The site studied here has one large aromatic side chain, a phenylalanine in a loop, with two cysteines and a glutamine in a neighboring loop and helices on either side. The target is annotated as the molecular chaperone DnaK, from Betaproteobacteria, and the sequence shown may be only one domain of it. The binder is a minibinder of 65 residues. Every structure and every binding outcome below was computed from modeled complexes, not measured.

Target sequence: MTSNSLATWRVRLQAELASQREAIAQRSAGTDVVELDQSSMGRVSRMDAMQQQAMAQATLQRLRTRQRKLEAALNRVDAGSYGLCCQCQETIEPERLQADAAAVFCSACAELAADQGRG

Starting binder sequence: LSEEAREALREAVEEADPKDEDELRRALMSFMFSQYGPDAFVDQESLNIFLAAREYAYEIFEELQ

In silico complex, binder last:
Amino acid sequence: MTSNSLATWRVRLQAELASQREAIAQRSAGTDVVELDQSSMGRVSRMDAMQQQAMAQATLQRLRTRQRKLEAALNRVDAGSYGLCCQCQETIEPERLQADAAAVFCSACAELAADQGRG
Amino acid sequence: LSEEAREALREAVEEADPKDEDELRRALMSFMFSQYGPDAFVDQESLNIFLAAREYAYEIFEELQ
Repeated sequence: MTSNSLATWRVRLQAELASQREAIAQRSAGTDVVELDQSSMGRVSRMDAMQQQAMAQATLQRLRTRQRKLEAALNRVDAGSYGLCCQCQETIEPERLQADAAAVFCSACAELAADQGRG
Repeated sequence: LSEEAREALREAVEEADPKDEDELRRALMSFMFSQYGPDAFVDQESLNIFLAAREYAYEIFEELQ
């Protein structure tokens, strides 16, 4: 991996991480729950509010998971192992990294992990 | 890698009885998801655990050959 390529990946990872941190902060501090529509259909409005809160919590969890993945990718950049599959130690396909800069497995090993995760 | 996790990994690899590296890698992946769930490869701490587990799994594999 060339020095220019690695520097480009570091910048992209840092930008993605900053975006995730900002999104997490906004959702943690702000109110995403729709509380104002209580007067006309209280029971239905309460169910909608509970569903909205559950979706917001799920979204926050996904953002936190992505944040952890991006932090780990930056650690691998710093350690000199970025772009190597954690299972087979071969270079991860550039197309795969383009789609997911935090990828840790090549296509073959990722299919193996997906099979196990399906459960 | 804790002693408890080493014991569990050894049991998993022995039960799988892998004949080649592909079967060993499958057993290792199954163990990681079983032990740590869907977040097994999310953060660097989890990846470091995986790398240590991989190293030990290859030692067990060599013992079984």

The aromatic residue is the target's Phe105. Near it lie Cys86, Gln87 and Cys88, while the helices contribute the positively charged Arg68, Lys69 and Arg76 and a patch containing Leu112, Ala113 and Gln116. The binder meets this surface with its helix 2, its helix 3 and the loop between them. Each trial changed the template, meaning the best design so far.

## Trial 1: Leu28 to Phe with Phe50 to Trp

Two edits came together. Leu28, on helix 2 of the binder, made only slight contact with the target's Gln87. Phe50, on helix 3, packed against Cys86, Gln87 and Phe105. The pair probably impaired binding, according to the prediction, so the template stayed as it was. The model reached no reliable placement for the new side chains. Both were bulkier than the old ones, which may have crowded the interface, but the trial cannot say which edit mattered.

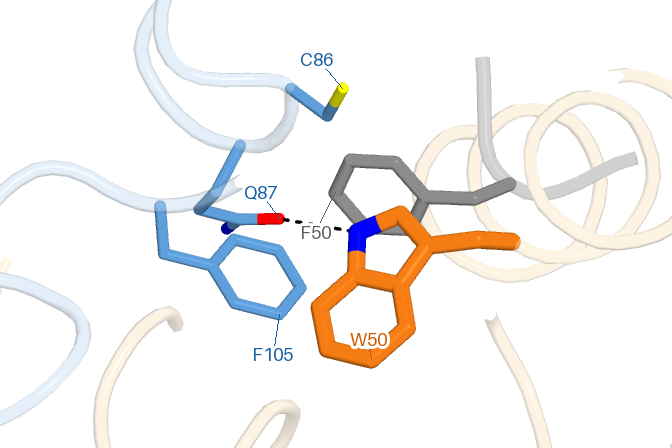
Phe50 to Trp, with the old side chain in gray, the new one in orange and the target's Cys86, Gln87 and Phe105 in blue. Dashes in these pictures mark polar contacts in a single prediction; the text counts only contacts that most of the models share.

## Trial 2: Asp43 to Ser

Asp43, in the binder's loop, packed against the target's Arg68 and formed a salt bridge with it. With Ser engineered in at this position, the target was predicted to find the binder a tighter partner, and the edit was carried forward. Ser43 only grazed Ala72, while Leu51 of the binder now packed against Cys86. Losing a salt bridge would normally count against a design, and these contacts do not explain the gain.

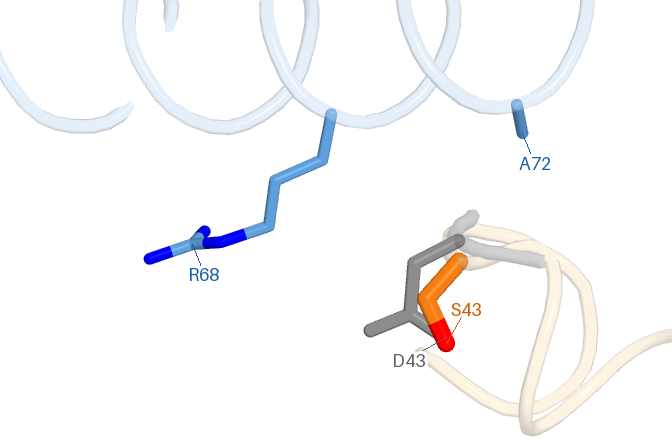
Asp43 to Ser, near the target's Arg68 and Ala72.

## Trial 3: Phe50 to Val

Phe50 still packed against Cys86, Gln87 and Phe105 of the target. With the template as the baseline, Phe50 to Val was predicted to lower affinity by a large margin, and it was dropped. The variant had no dependable pose, so its contacts cannot be read. Valine is nonpolar but much smaller and has no ring, so it probably could not fill the same space.

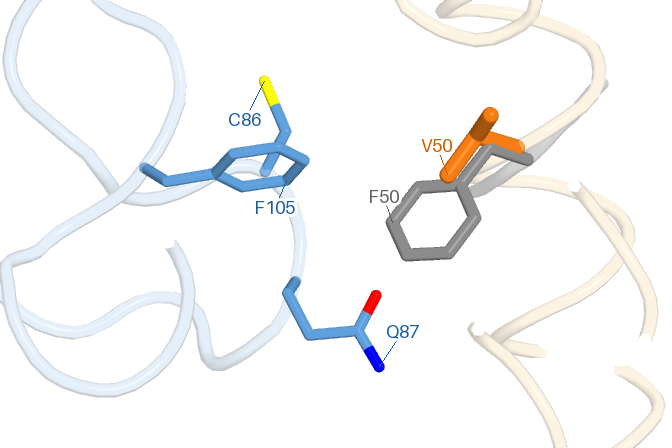
Phe50 to Val, with the target's Cys86, Gln87 and Phe105.

## Trial 4: Gln44 to Leu

Gln44, at the start of helix 3, packed against the target's Ala72 and Asn75 and hydrogen-bonded to Arg76. As for Gln44 to Leu, the binder was predicted to end up binding worse, and the template was kept. Leu44 held the packing but not the hydrogen bond, which a leucine side chain cannot make. That loss is a likely reason, even though the backbone of the binder's Arg25 gained a hydrogen bond to Gln87.

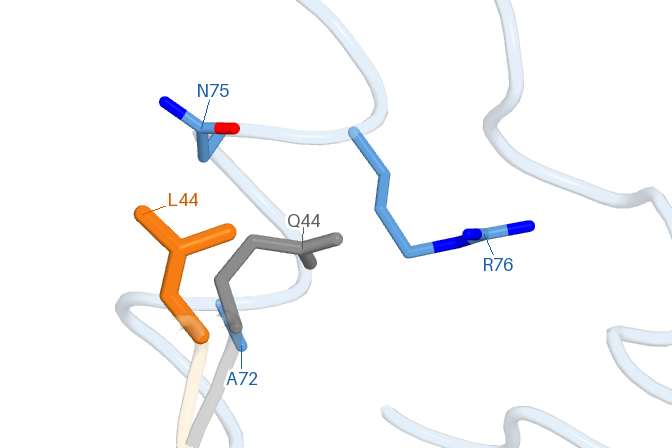
Gln44 to Leu, beside the target's Ala72, Asn75 and Arg76.

## Trial 5: Phe33 to Leu

Phe33, on helix 2, packed against Ala113 and Gln116 of the target. The edit probably improved binding, by the model's estimate, and Leu33 joined the template. The new side chain packed against Gln116 alone, but Ser30 now packed there too, and the backbone of Arg25 hydrogen-bonded to Gln87. A smaller nonpolar side chain may simply have suited this spot better.

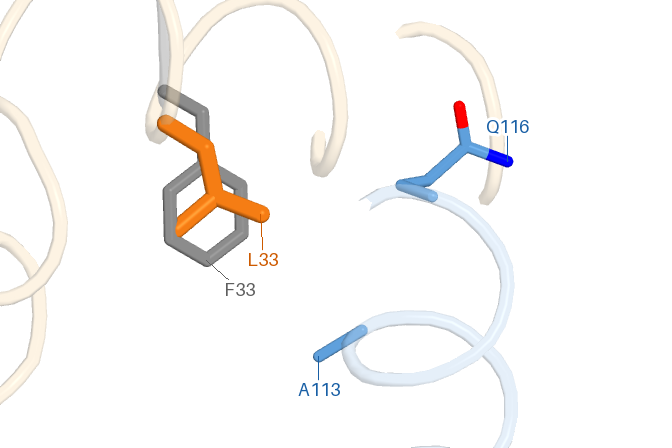
Phe33 to Leu, with the target's Ala113 and Gln116.

## Trial 6: Val42 to Tyr

Val42, in the loop, packed against the target's Thr65 and Lys69. With Tyr engineered in here, the target was predicted to find the binder a far looser partner, so Val42 remained. No trustworthy arrangement emerged for the variant. Tyrosine is much larger than valine, and its bulk was probably hard to fit.

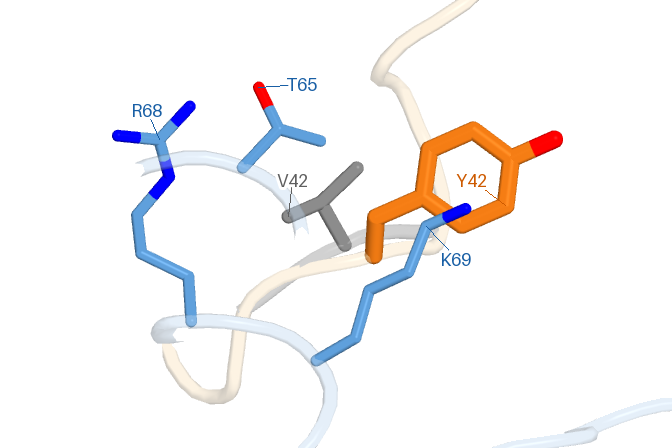
Val42 to Tyr, near the target's Thr65, Arg68 and Lys69.

## Trial 7: Asp20 to Thr

Asp20, in a loop of the binder, had no lasting contact with the target. With the template as the baseline, Asp20 to Thr was predicted to keep affinity about where it was, and the edit was not adopted. Thr20 did not reach the target either, which fits the flat result.

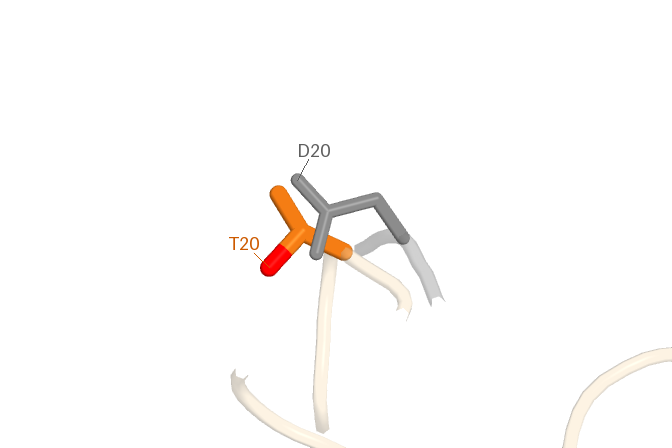
Asp20 to Thr, at a position with no target residue close enough to be drawn.

## Trial 8: Arg25 to His

Arg25, on helix 2, hydrogen-bonded to the target's Gln87 through its backbone and packed against Gln87 and Cys88. As for Arg25 to His, the binder was predicted to end up binding far worse, and Arg25 stayed. The model gave no firm pose. Histidine is shorter than arginine and less reliably charged, so it may have been a poor substitute for the long side chain.

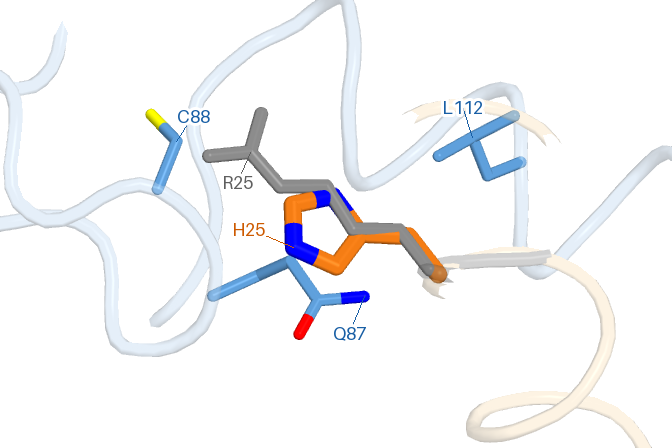
Arg25 to His, laid onto the earlier design's pose, with the target's Gln87, Cys88 and Leu112.

## Trial 9: Arg25 to Tyr with Leu51 to Phe

Arg25 had the same contacts with Gln87 and Cys88 as before, and Leu51, on helix 3, lightly touched the target's Cys86 and Gln89. Together the two edits probably impaired binding severely, in the model's view, and neither was kept. Again the pose was too uncertain to interpret. Losing arginine's charge is one possible reason, but the larger side chain at position 51 could also have contributed.

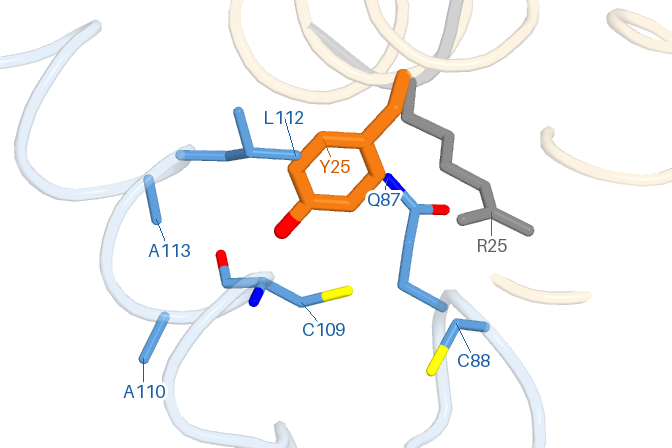
Arg25 to Tyr, laid onto the earlier design's pose, with the target's Gln87, Cys88, Cys109, Ala110, Leu112 and Ala113.

## Trial 10: Phe50 to His

Phe50 was packed against Cys86, Gln87 and Phe105, as before. With His engineered in, the target was predicted to find the binder a looser partner, and the template did not change. His50 hydrogen-bonded to Gln87 but gave up the packing, while the binder's Leu47 picked up contact with Cys86. One polar contact probably did not make up for the lost nonpolar ring.

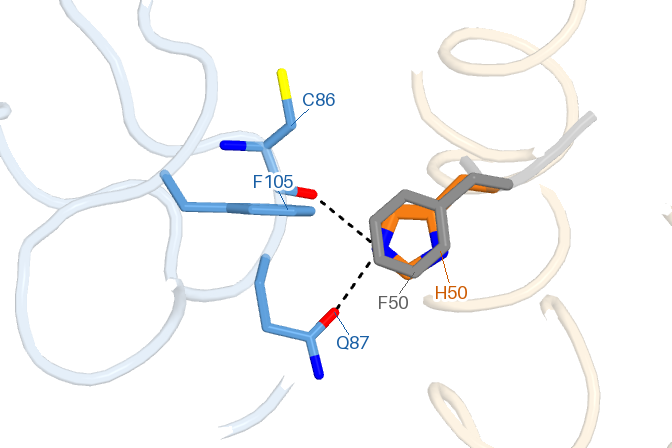
Phe50 to His, with the target's Cys86, Gln87 and Phe105.

## Trial 11: Phe41 to Leu

Phe41, in the loop, packed against the target's Phe105, ring residue against ring residue. With the template as the baseline, Phe41 to Leu was predicted to lower affinity greatly, and Phe41 was retained. The variant's position could not be modeled with confidence. Leucine is nonpolar but not aromatic, so the loss of the ring is a plausible cause.

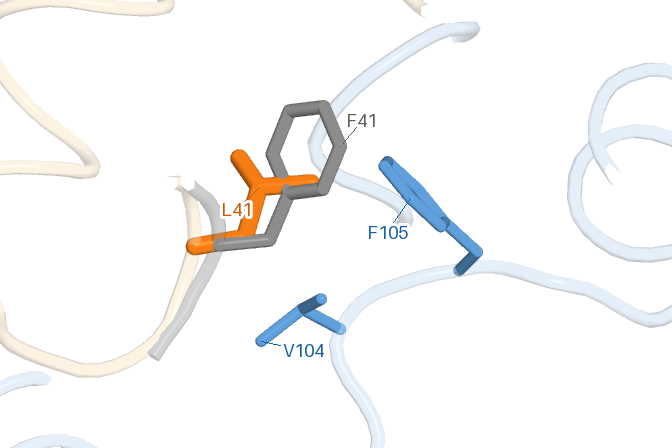
Phe41 to Leu, near the target's Val104 and Phe105.

## Trial 12: Leu33 to His

Leu33, brought in earlier, packed against the target's Gln116. As for Leu33 to His, the binder was predicted to end up binding worse, and Leu33 stayed in place. His33 held no steady contact, and the backbone hydrogen bond from Arg25 to Gln87 disappeared as well. A polar ring was probably a poor replacement for a nonpolar side chain here.

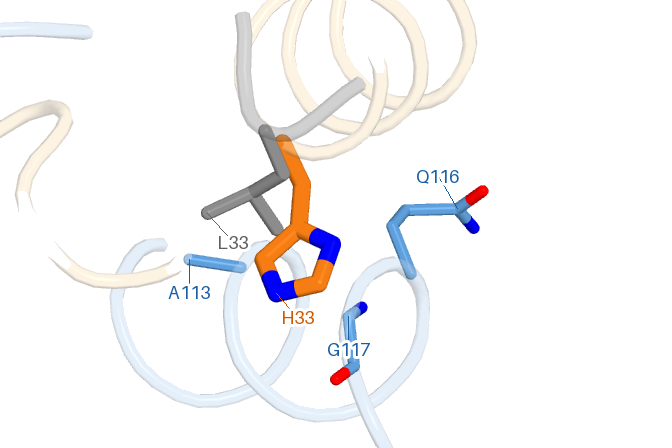
Leu33 to His, with the target's Ala113, Gln116 and Gly117.

## Trial 13: Val42 to Ala with Leu51 to Gln

Val42 packed against the target's Thr65 and Lys69, and Leu51 lightly touched Cys86 and Gln89. The pair probably improved binding, on the model's reckoning, and both edits entered the template. Ala42 packed against Lys69 only, and Gln51 had no steady contact. Elsewhere, Leu33 gained Ala113 and Ser43 gained Arg68, while Gln44 lost its hydrogen bond to Arg76. The smaller residue at 42 may have let the loop settle, but the two edits were not separated.

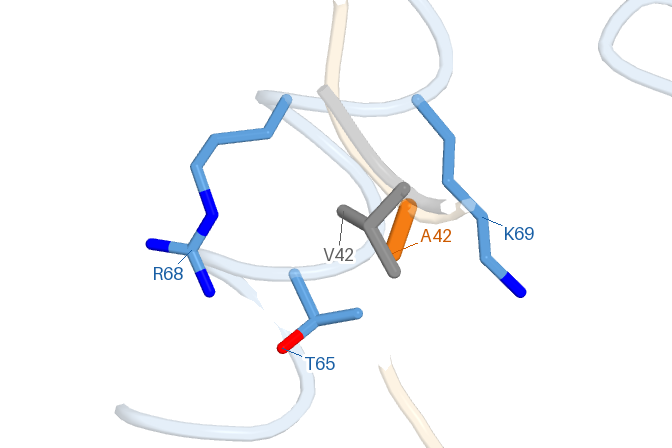
Val42 to Ala, with the target's Thr65, Arg68 and Lys69.

## Trial 14: Asp22 to Arg

Asp22, on helix 2, had no steady contact with the target. With Arg engineered in, the target was predicted to find the binder a tighter partner, and Arg22 was carried forward. It only brushed Leu112, while the binder's Arg26 now packed against Gln116. The edit reversed a charge, but contacts this slight do not account for the gain.

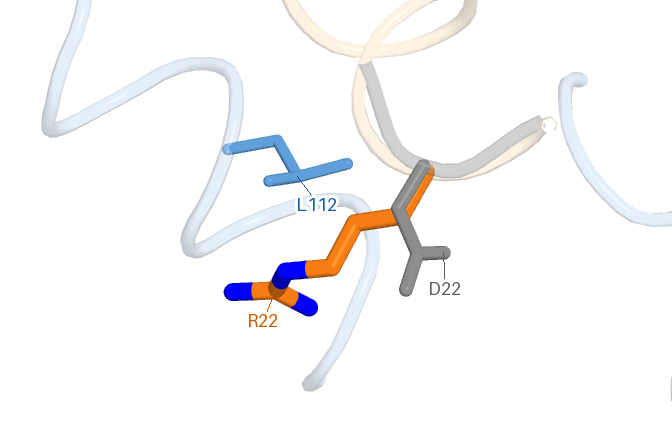
Asp22 to Arg, near the target's Leu112.

## Trial 15: Tyr56 to Glu

Tyr56, on helix 3, did not touch the target steadily. With the template as the baseline, Tyr56 to Glu was predicted to keep affinity about level, and it was not adopted. Glu56 made no steady contact either. Arg26 lost its packing against Gln116, apparently at little cost.

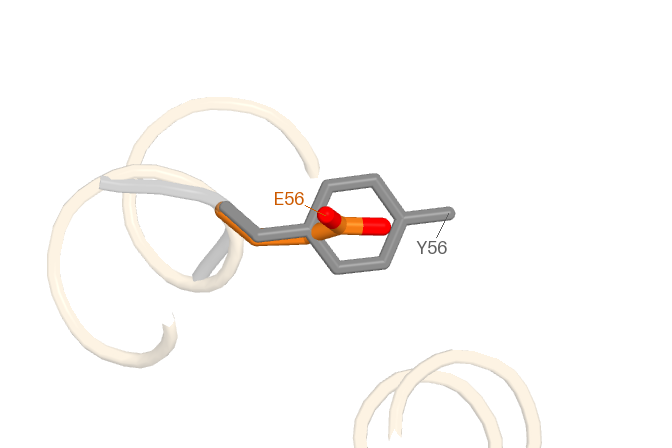
Tyr56 to Glu, at a position with no target residue close enough to be drawn.

## Trial 16: Leu28 to Lys

Leu28, on helix 2, made slight contact with the target's Gln87. As for Leu28 to Lys, the binder was predicted to end up binding far worse, and Leu28 was kept. No clear pose came out of the model. So large a drop is more than the lost contact would suggest; putting a charge where a nonpolar side chain had been may have been the problem.

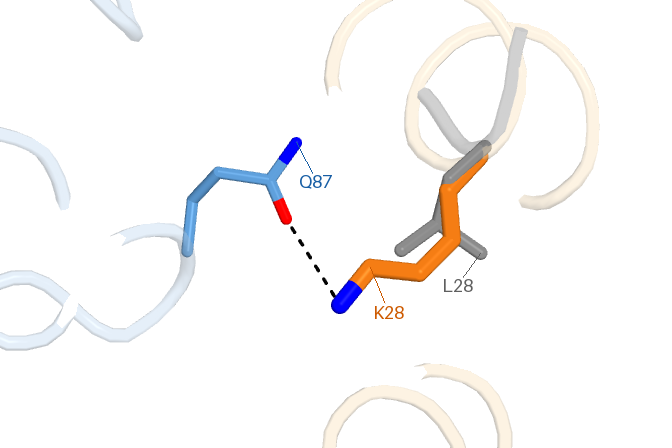
Leu28 to Lys, beside the target's Gln87.

## Trial 17: Glu55 to Ala

Glu55, on helix 3, had no steady contact with the target. The edit probably made no difference to binding, as the model saw it, and the template stood. Ala55 did not reach the target, though the side chain of Gln51 gained a hydrogen bond to the backbone of Cys86. That extra bond brought no visible benefit.

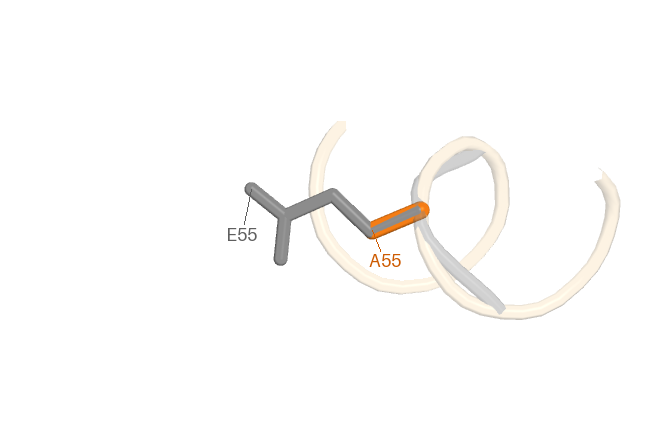
Glu55 to Ala, at a position with no target residue close enough to be drawn.

## Trial 18: Leu33 to Ser

Leu33 now packed against the target's Ala113. With Ser engineered in, the target was predicted to find the binder a looser partner, and the edit was set aside. Ser33 packed against Gln116 instead. Serine is small and polar, so it probably offered less nonpolar surface than leucine.

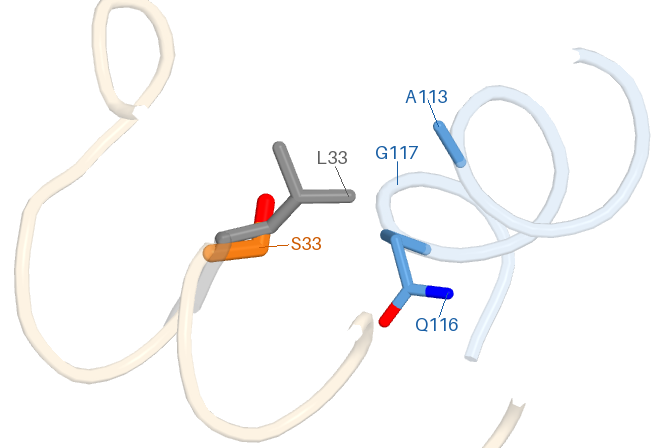
Leu33 to Ser, with the target's Ala113, Gln116 and Gly117.

## The final design

The overall best was the template set in trial 14, carrying Arg22, Leu33, Ala42, Ser43 and Gln51. It was predicted to bind far better than the starting design, with a confidently modeled interface.

Final binder sequence: LSEEAREALREAVEEADPKDERELRRALMSFMLSQYGPDAFASQESLNIFQAAREYAYEIFEELQ

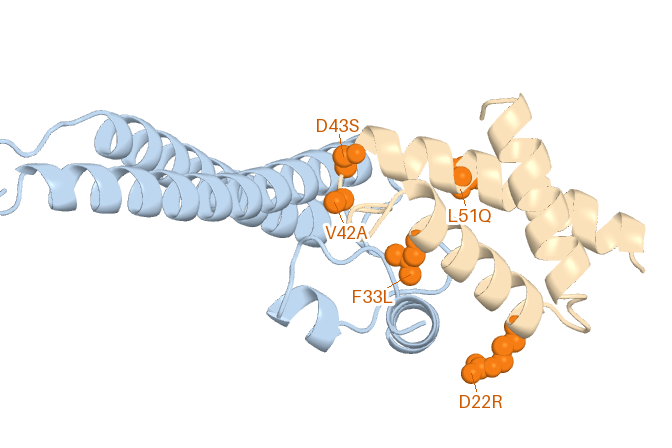
The whole final complex, with the target in pale blue, the binder in pale orange and the side chains that differ from the start as orange spheres.

## What this target wants from a binder

The predictions favored aromatic rings facing Phe105. Phe41 did not tolerate leucine, and Phe50 did not tolerate valine or histidine; tryptophan at 50 was tried only alongside another edit. Arg25, which met Gln87 and Cys88, also looked essential: histidine there was predicted to be far worse, as was tyrosine in a paired trial.

Position 33, facing Ala113 and Gln116, favored a mid-sized nonpolar side chain: leucine was predicted to do better than phenylalanine, histidine or serine. Position 28 needed to avoid lysine's charge. At position 44, glutamine was favored over leucine.

In the loop, tyrosine at 42 was best avoided. Alanine did well there, but only together with Gln51. Serine was favored over aspartate at 43, a reminder that a visible salt bridge is not always worth keeping. Met29, Ser30, Leu47 and Arg54 also touched the target in the final model, but they were never varied, so their importance remains open.

Away from the interface, edits at 20, 55 and 56 changed little. Arg22 was the exception, a predicted gain that its contacts leave unexplained.